The target is a DUF7660 domain-containing protein from the Terrabacteria group.

Target sequence: MNRIALADFIDQLRDSMRQDPEGWENADLESFLEAMSAWTRDMDGYFMNRGEPVPDVPSWQLFAQMLLAAKIYE

Starting minibinder sequence: RERYTLRDEEGIVLAPLKRDENGNLRVRPLPDVAEPVYARIRELLKDPDNRVYVEINGKKYRARIIPDGDDFIVEILQ

Predicted complex (target, then binder):
Amino acid sequence: MNRIALADFIDQLRDSMRQDPEGWENADLESFLEAMSAWTRDMDGYFMNRGEPVPDVPSWQLFAQMLLAAKIYE
Amino acid sequence: RERYTLRDEEGIVLAPLKRDENGNLRVRPLPDVAEPVYARIRELLKDPDNRVYVEINGKKYRARIIPDGDDFIVEILQ
């Protein structure tokens, strides 16, 4: 994933708020940020459950994963 | 909002938990890891001495996992 693909993903995420509001557990800014923080602390479990190494450095892909998780992590 | 996480003996998050309408804590993994999480839980349940914890606000509490159909309930022990 490059930064332009990330921007496109963010646009899709924004559109999903309008098209599928019931798919959003964390639809306000405060709950979205709180969920992002929580998932980021817990993400070692997520990657281990996928059989993948836990990322040690930031990447465009990881940021997209944080955003997607923040939508629904509860 | 209170967050409840189910964790293994090493402290690694297995899944977030969500209270249902009856107040029971239910395992609610993110969709793309749900099957591996459920598989890990079923493996844990084969060992009657399994050790899992619920974490609330940084504190860990011993817990047990109770199958409920295709779902799991988590009960805090002491």

All structures and binding effects described here are predicted by computation, and none has been measured in a laboratory.

Problem. The starting binder is the first working design. Its loop residue Arg1 hydrogen-bonds to the target's Asn26 and forms a salt bridge with Glu34, while its helical Val37 rests against the target's Asn49. What follows from changing arginine 1 to lysine and valine 37 to threonine?

Solution. Predicted affinity is about the same. Lys1 only grazes the target's Asn26 and Glu74, while the Thr37 hydroxyl hydrogen-bonds to Asn49, so a loss and a gain may cancel. Substitutions carry forward only when they improve on the working design, so these are dropped.

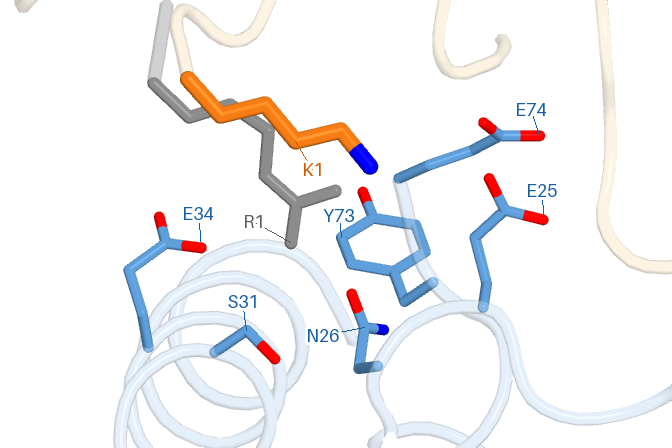
Arginine 1 to lysine near the target's Asn26, Glu34 and Glu74, with the old side chain gray, the new one orange and target residues blue. These views use one predicted model apiece and draw its polar contacts as dashes; the text counts only contacts that most of the models share.

Problem. Lys18, on the binder's second strand, lies against the target's Glu74 in a salt bridge, and helical Arg40 hydrogen-bonds to the target's Asn49. How does a design fare with lysine 18 to phenylalanine and arginine 40 to glutamine?

Solution. It scores below the working design and cannot be placed reliably on the target. Phenylalanine has no charge to offer a glutamate, a plausible cause, although the shorter Gln40 may contribute.

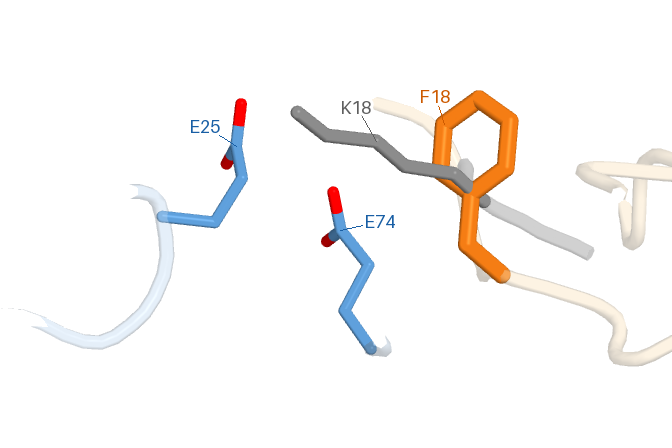
Lysine 18 to phenylalanine, with the target's Glu25 and Glu74.

Problem. Arg3, in a binder loop, touches the target's Glu34, Ala38 and Glu74, salt-bridging Glu34 and hydrogen-bonding to the Tyr73 backbone. Leu17, on the second strand, has no consistent contact. What do arginine 3 to valine and leucine 17 to arginine do?

Solution. The pair is expected to reduce affinity, and the binding arrangement becomes uncertain. Valine lacks arginine's reach, charge and hydrogen-bond donors, making position 3 the likelier cause.

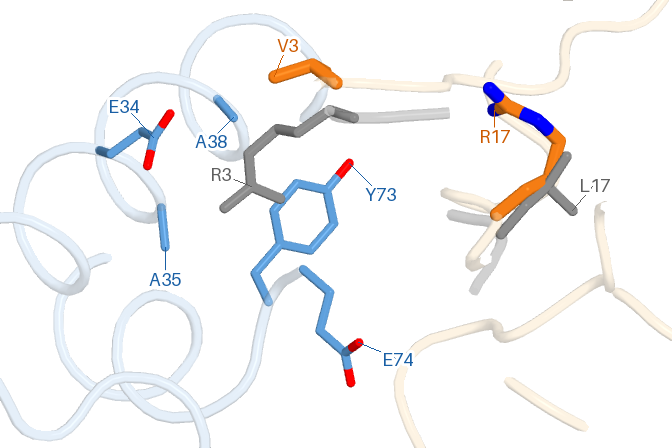
Arginine 3 to valine and leucine 17 to arginine, with the target's Glu34, Ala38 and Tyr73.

Problem. Two binder loop residues change, valine 13 to isoleucine and aspartate 32 to isoleucine. Val13 sits against the target's Asp42, while Asp32 contacts and hydrogen-bonds to Tyr46 and salt-bridges Arg50. What happens?

Solution. Predicted affinity is lower, with no dependable model of the complex. Isoleucine can make neither of Asp32's polar interactions, which probably matters more than the extra carbon at position 13.

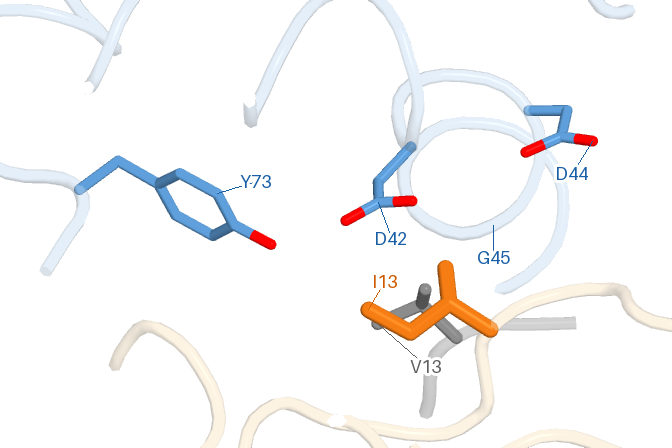
Valine 13 to isoleucine, with the target's Asp42, Asp44 and Gly45.

Problem. Binder Val13 touches the target's Asp42, and loop residue Val33 nestles against the target's Tyr46, Asn49 and Arg50. What is the effect of valine 13 to histidine with valine 33 to threonine?

Solution. The design scores about level with the working design, which stays. His13 reaches the target's Gly45 as well as Asp42, and Thr33, shaped like valine, keeps the same neighbors. However, binder Leu30 loses the target's Ile72 and Asp32 loses Tyr46, perhaps offsetting any gain.

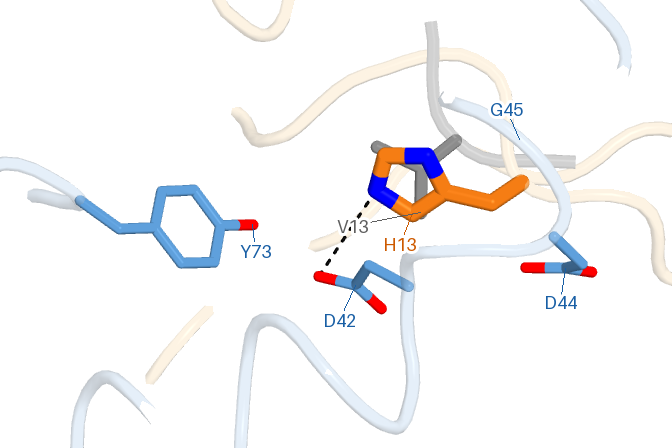
Valine 13 to histidine, with the target's Asp42 and Gly45.

Problem. Binder Arg1 engages the target's Asn26 and Glu34, and Lys18 pairs with Glu74. Where does a design with arginine 1 to tyrosine and lysine 18 to asparagine stand?

Solution. It falls below the working design, and its position on the target is unresolved. Two positive charges vanish beside an acidic patch, a likely cost that cannot be divided between the substitutions.

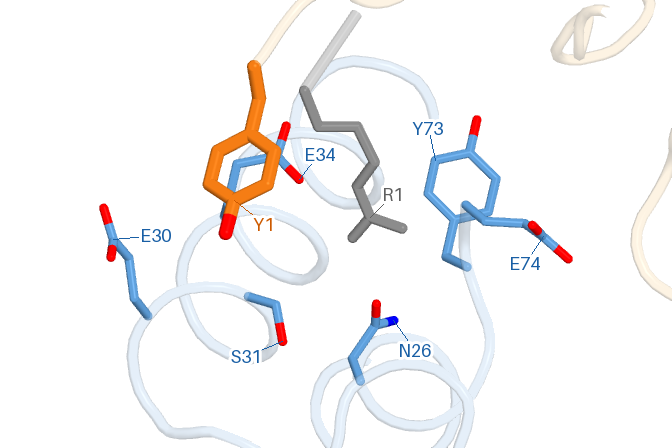
Arginine 1 to tyrosine, with the target's Asn26, Glu34 and Glu74.

Problem. The backbone of binder Leu14, on the second strand, hydrogen-bonds to the target's Asn49. Loop residue Leu30 leans on the target's Tyr46, Ile72 and Tyr73. What comes of leucine 14 to isoleucine and leucine 30 to phenylalanine?

Solution. Predicted affinity is higher, and both substitutions enter the working design. Phe30 keeps leucine's partners and adds the target's Trp39 and Ala69, suggesting that its ring fills this hydrophobic, aromatic pocket more completely. Ile14 retains the backbone bond, and binder Ile12 gains contact with the target's Asp44. Either substitution could contribute.

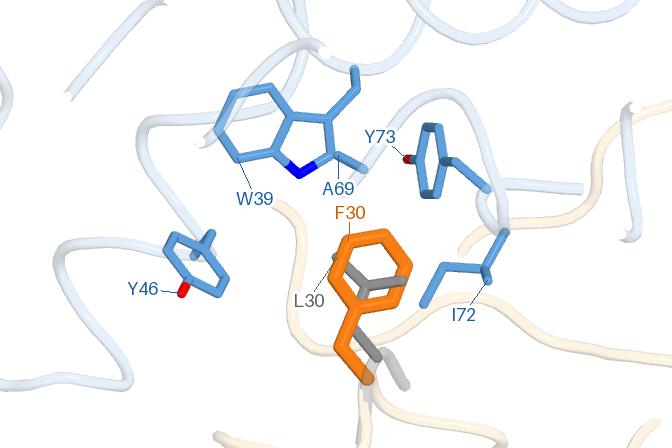
Leucine 30 to phenylalanine among the target's Trp39, Tyr46, Ala69, Ile72 and Tyr73.

Problem. Binder Phe30 now occupies that pocket, and nearby Asp32 bonds with the target's Tyr46 and Arg50. How do phenylalanine 30 to leucine and aspartate 32 to leucine affect the prediction?

Solution. They are expected to reduce affinity. Leu30 gives up the target's Trp39 and Ala69, and Leu32 merely brushes Tyr46 and Arg50. Farther away, binder Arg1 loses contact with the target's Glu74, and Arg3 loses its bond to the Tyr73 backbone. Poorer filling and lost polar bonds probably both count.

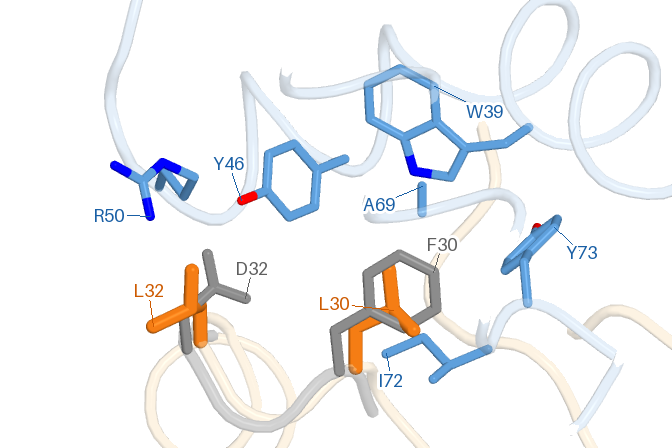
Phenylalanine 30 to leucine and aspartate 32 to leucine, with the target's Trp39, Tyr46 and Arg50.

Problem. In the working design, Arg1 hydrogen-bonds to the target's Asn26 and touches Glu74, while loop residue Arg28 has no lasting partner on the target. What about arginine 1 to histidine with arginine 28 to asparagine?

Solution. This design scores above the working design and replaces it. His1 keeps only the Glu74 contact, but the amide of Asn28 hydrogen-bonds to that glutamate. The new bond may explain the gain, though neither substitution is tested alone.

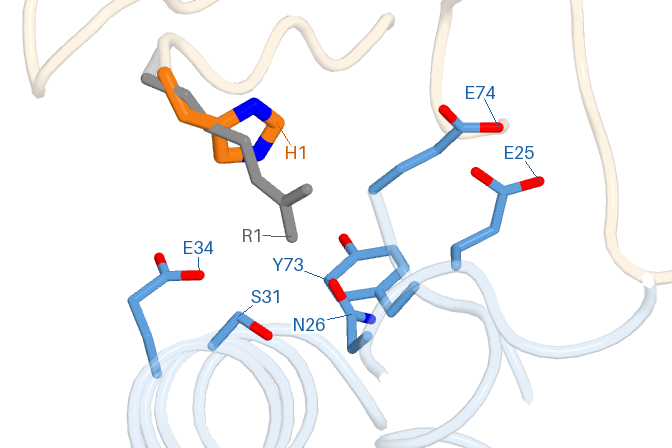
Arginine 1 to histidine, with the target's Asn26, Glu34 and Glu74.

Problem. Binder Arg3 now salt-bridges the target's Glu34, lies along Ala38, Tyr73 and Glu74, and hydrogen-bonds to the backbones of the last two. Helical Pro36 touches the target's Asn49. What results from arginine 3 to tryptophan and proline 36 to threonine?

Solution. Predicted affinity is much lower. Trp3 covers the same target residues plus Ala35, but without the salt bridge or backbone bonds, and binder Asn28 loses its bond to Glu74. Thr36 still meets Asn49. Bulk apparently cannot replace arginine's polar interactions.

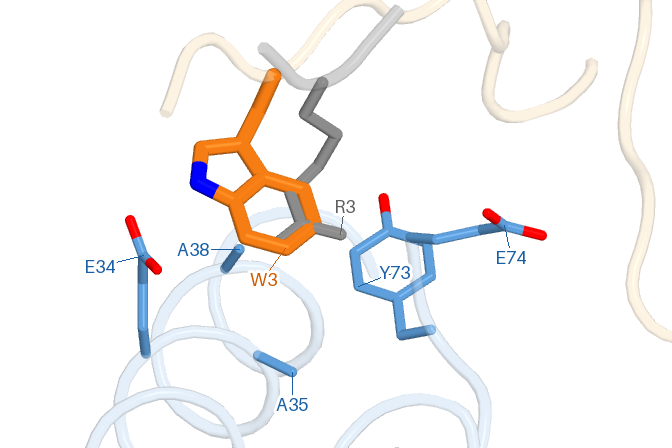
Arginine 3 to tryptophan, with the target's Glu34, Ala35, Ala38, Tyr73 and Glu74.

Problem. Binder His1 and Lys18 both touch the target's Glu74, the lysine through a salt bridge. How does histidine 1 to alanine with lysine 18 to tyrosine compare?

Solution. The design scores below the working design. Ala1 makes no steady contact and Tyr18 only skims Glu74. The missing charge pair is a likely reason, consistent with the earlier neutral replacements at position 18.

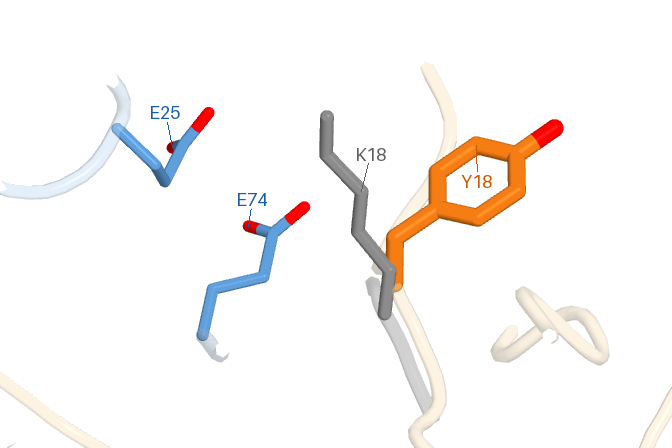
Lysine 18 to tyrosine, with the target's Glu25 and Glu74.

Problem. Thr5, on the binder's first strand, lightly brushes the target's Asp42 and Tyr73, and Phe30 fills the pocket beside Trp39. What is predicted for threonine 5 to tyrosine and phenylalanine 30 to tryptophan?

Solution. A large reduction in affinity is expected, and no trustworthy binding arrangement emerges. Tryptophan may overfill the pocket, or tyrosine may crowd position 5.

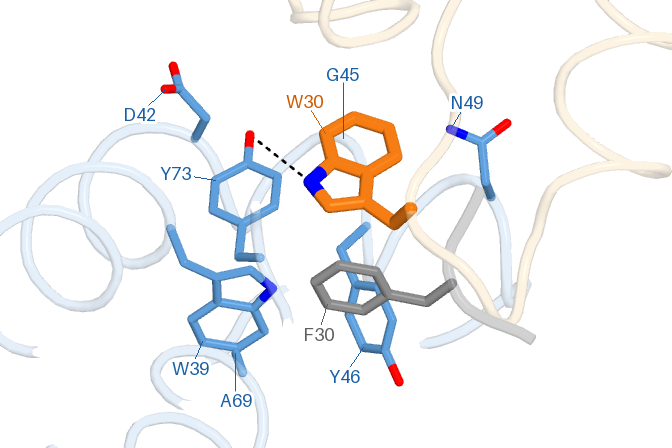
Phenylalanine 30 to tryptophan, with the target's Trp39, Tyr46, Ala69 and Tyr73.

Problem. Binder Thr5 has only glancing contact with the target's Asp42 and Tyr73, and Val37 rests on Asn49. What happens with threonine 5 to asparagine and valine 37 to glutamine?

Solution. The design scores far below the working design and has no reliable placement. The old contacts do not explain so large a drop. Threonine's branched side chain favors strands, so the binder's own shape may suffer.

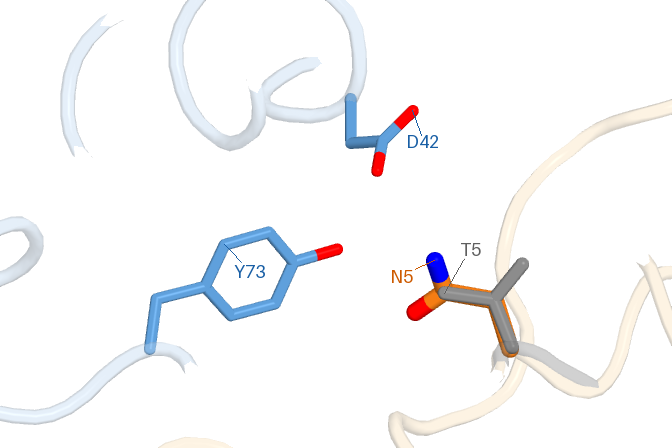
Threonine 5 to asparagine, overlaid on the earlier design's pose, with the target's Asp42 and Tyr73.

Problem. Binder Thr5 sits just within reach of the target's Asp42 and Tyr73, and loop residue Pro31 now has no consistent contact. What do threonine 5 to histidine and proline 31 to methionine bring?

Solution. Predicted affinity is far lower, and the modelled complex is again uncertain. Three replacements of Thr5 have now accompanied large losses, suggesting a structural role, although losing proline could also loosen the loop carrying Phe30.

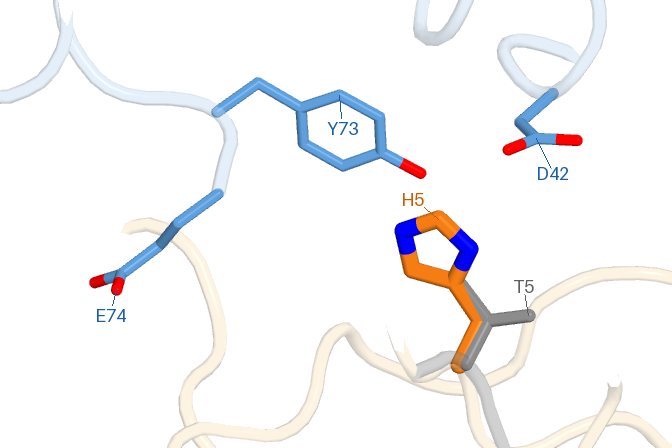
Threonine 5 to histidine, with the target's Asp42, Tyr73 and Glu74.

Problem. Binder loop residue Glu2 has no regular contact with the target, while Lys18 salt-bridges the target's Glu74. How does the design respond to glutamate 2 to tyrosine and lysine 18 to arginine?

Solution. The substitutions are expected to enhance affinity, and both join the working design. Arg18 keeps its hold on Glu74 and adds a salt bridge to the target's Glu25, probably because its longer side chain and broad charged tip can span both. Tyr2 only grazes Glu74, but removing a negative charge near these acids may also help.

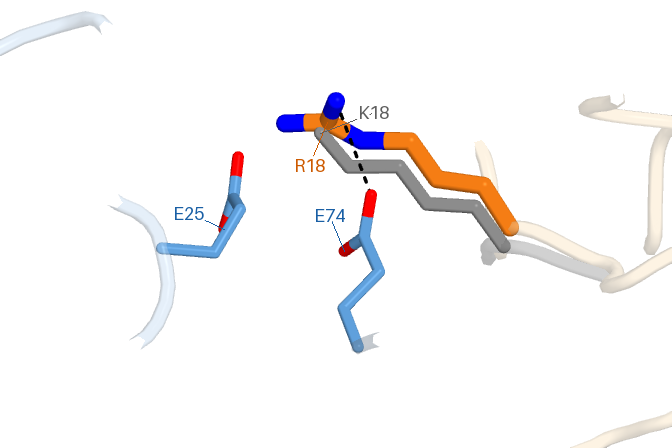
Lysine 18 to arginine, with the target's Glu25 and Glu74.

Problem. Binder His1 now just skims the target's Glu34, while Arg3 bonds to Glu34 and the backbones of Tyr73 and Glu74. What follows from histidine 1 to arginine and arginine 3 to asparagine?

Solution. The design scores far below the working design, with no settled position on the target. Earlier designs accommodate Arg1, so suspicion falls on Asn3, which is short and uncharged. An arginine two positions away apparently cannot stand in.

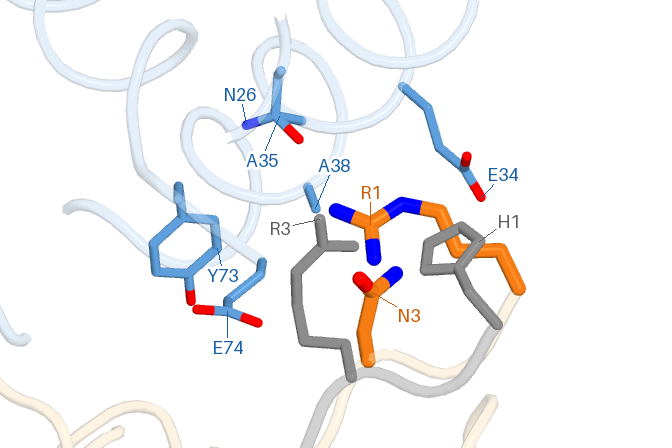
Arginine 3 to asparagine and histidine 1 to arginine, with the target's Asn26, Glu34, Tyr73 and Glu74.

Problem. Binder Val13 lies against the target's Asp42, and Phe30 contacts Trp39, Tyr46, Ala69, Ile72 and Tyr73. What is the effect of valine 13 to lysine and phenylalanine 30 to leucine?

Solution. Predicted affinity is much lower. Lys13 still touches Asp42 and hydrogen-bonds to the target's Tyr73, and binder Arg40 regains a bond to Asn49, but Leu30 reaches only Tyr46 and Ile72. The underfilled pocket seems to outweigh the added bonds, though lysine may carry its own cost.

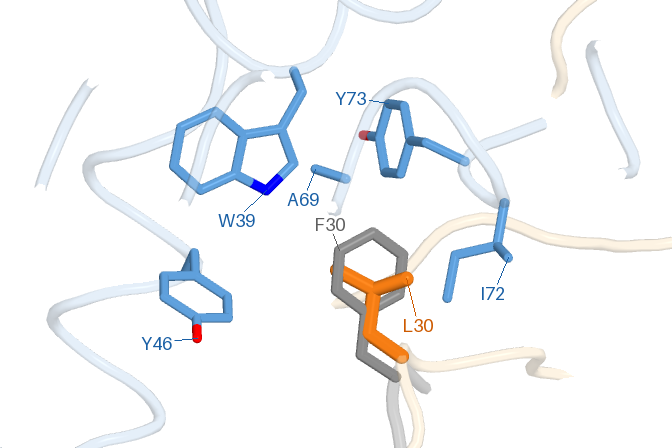
Phenylalanine 30 to leucine among the target's Trp39, Tyr46, Ala69, Ile72 and Tyr73.

Problem. Binder Arg3 links the target's Glu34 to the Tyr73 and Glu74 backbones, and Arg7, on the first strand, salt-bridges the target's Asp42. How do arginine 3 to glutamate and arginine 7 to histidine fare?

Solution. They are expected to reduce affinity sharply, and the binder cannot be positioned with confidence. Glu3 would likely be repelled by the target's glutamates, and the mostly neutral His7 is a poor partner for Asp42.

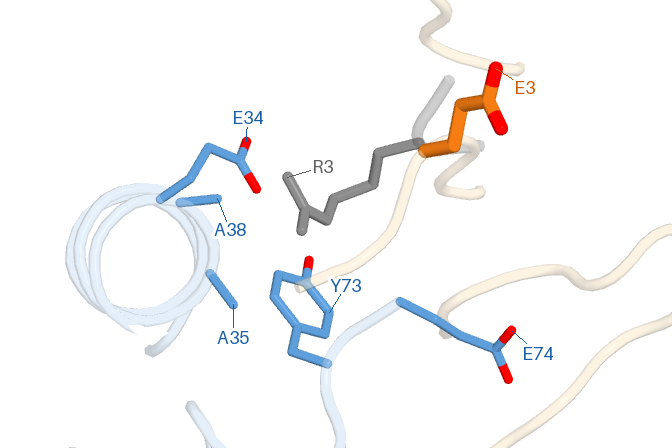
Arginine 3 to glutamate, overlaid on the earlier design's pose, with the target's Glu34, Tyr73 and Glu74.

The best design overall is the working design carrying His1, Tyr2, Ile14, Arg18, Asn28 and Phe30. It scores far above the starting binder, and its interface is predicted with confidence.

Final sequence: HYRYTLRDEEGIVIAPLRRDENGNLRVNPFPDVAEPVYARIRELLKDPDNRVYVEINGKKYRARIIPDGDDFIVEILQ

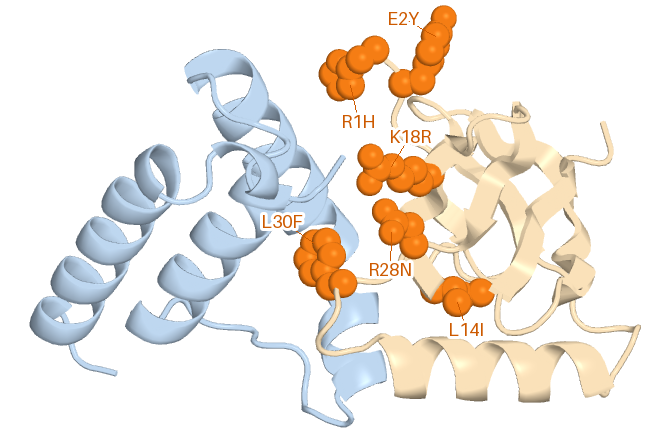
The whole final complex, with the target pale blue, the binder pale orange and side chains that differ from the start as orange spheres.

The predictions favor a binder that meets the target's acidic residues with long, positive side chains: Arg3 for Glu34 and the Tyr73 and Glu74 backbones, Arg18 for Glu25 and Glu74, and Arg7 for Asp42. Binder Asn28 adds a hydrogen bond to Glu74. They also favor phenylalanine at binder position 30, in the target's pocket of Trp39, Tyr46, Ala69, Ile72 and Tyr73, with aspartate at 32 to engage Tyr46 and Arg50.

Around these, the binder's Ile14 backbone bonds to the target's Asn49, and compact nonpolar side chains complete the surface: Val33, Pro36 and Val37 against Asn49, Ile12 against Asp44 and Met48, Val13 against Asp42, and Pro16 against Tyr73. Binder positions 1, 13, 33 and 37 appear to tolerate some variation.

Because every design changes two residues, single-position lessons remain inferences. Within that limit, the predictions argue against replacing binder Arg3 or Thr5, removing the positive charge at 18, making 32 hydrophobic, or exchanging Phe30 for the smaller leucine or, less certainly, the larger tryptophan.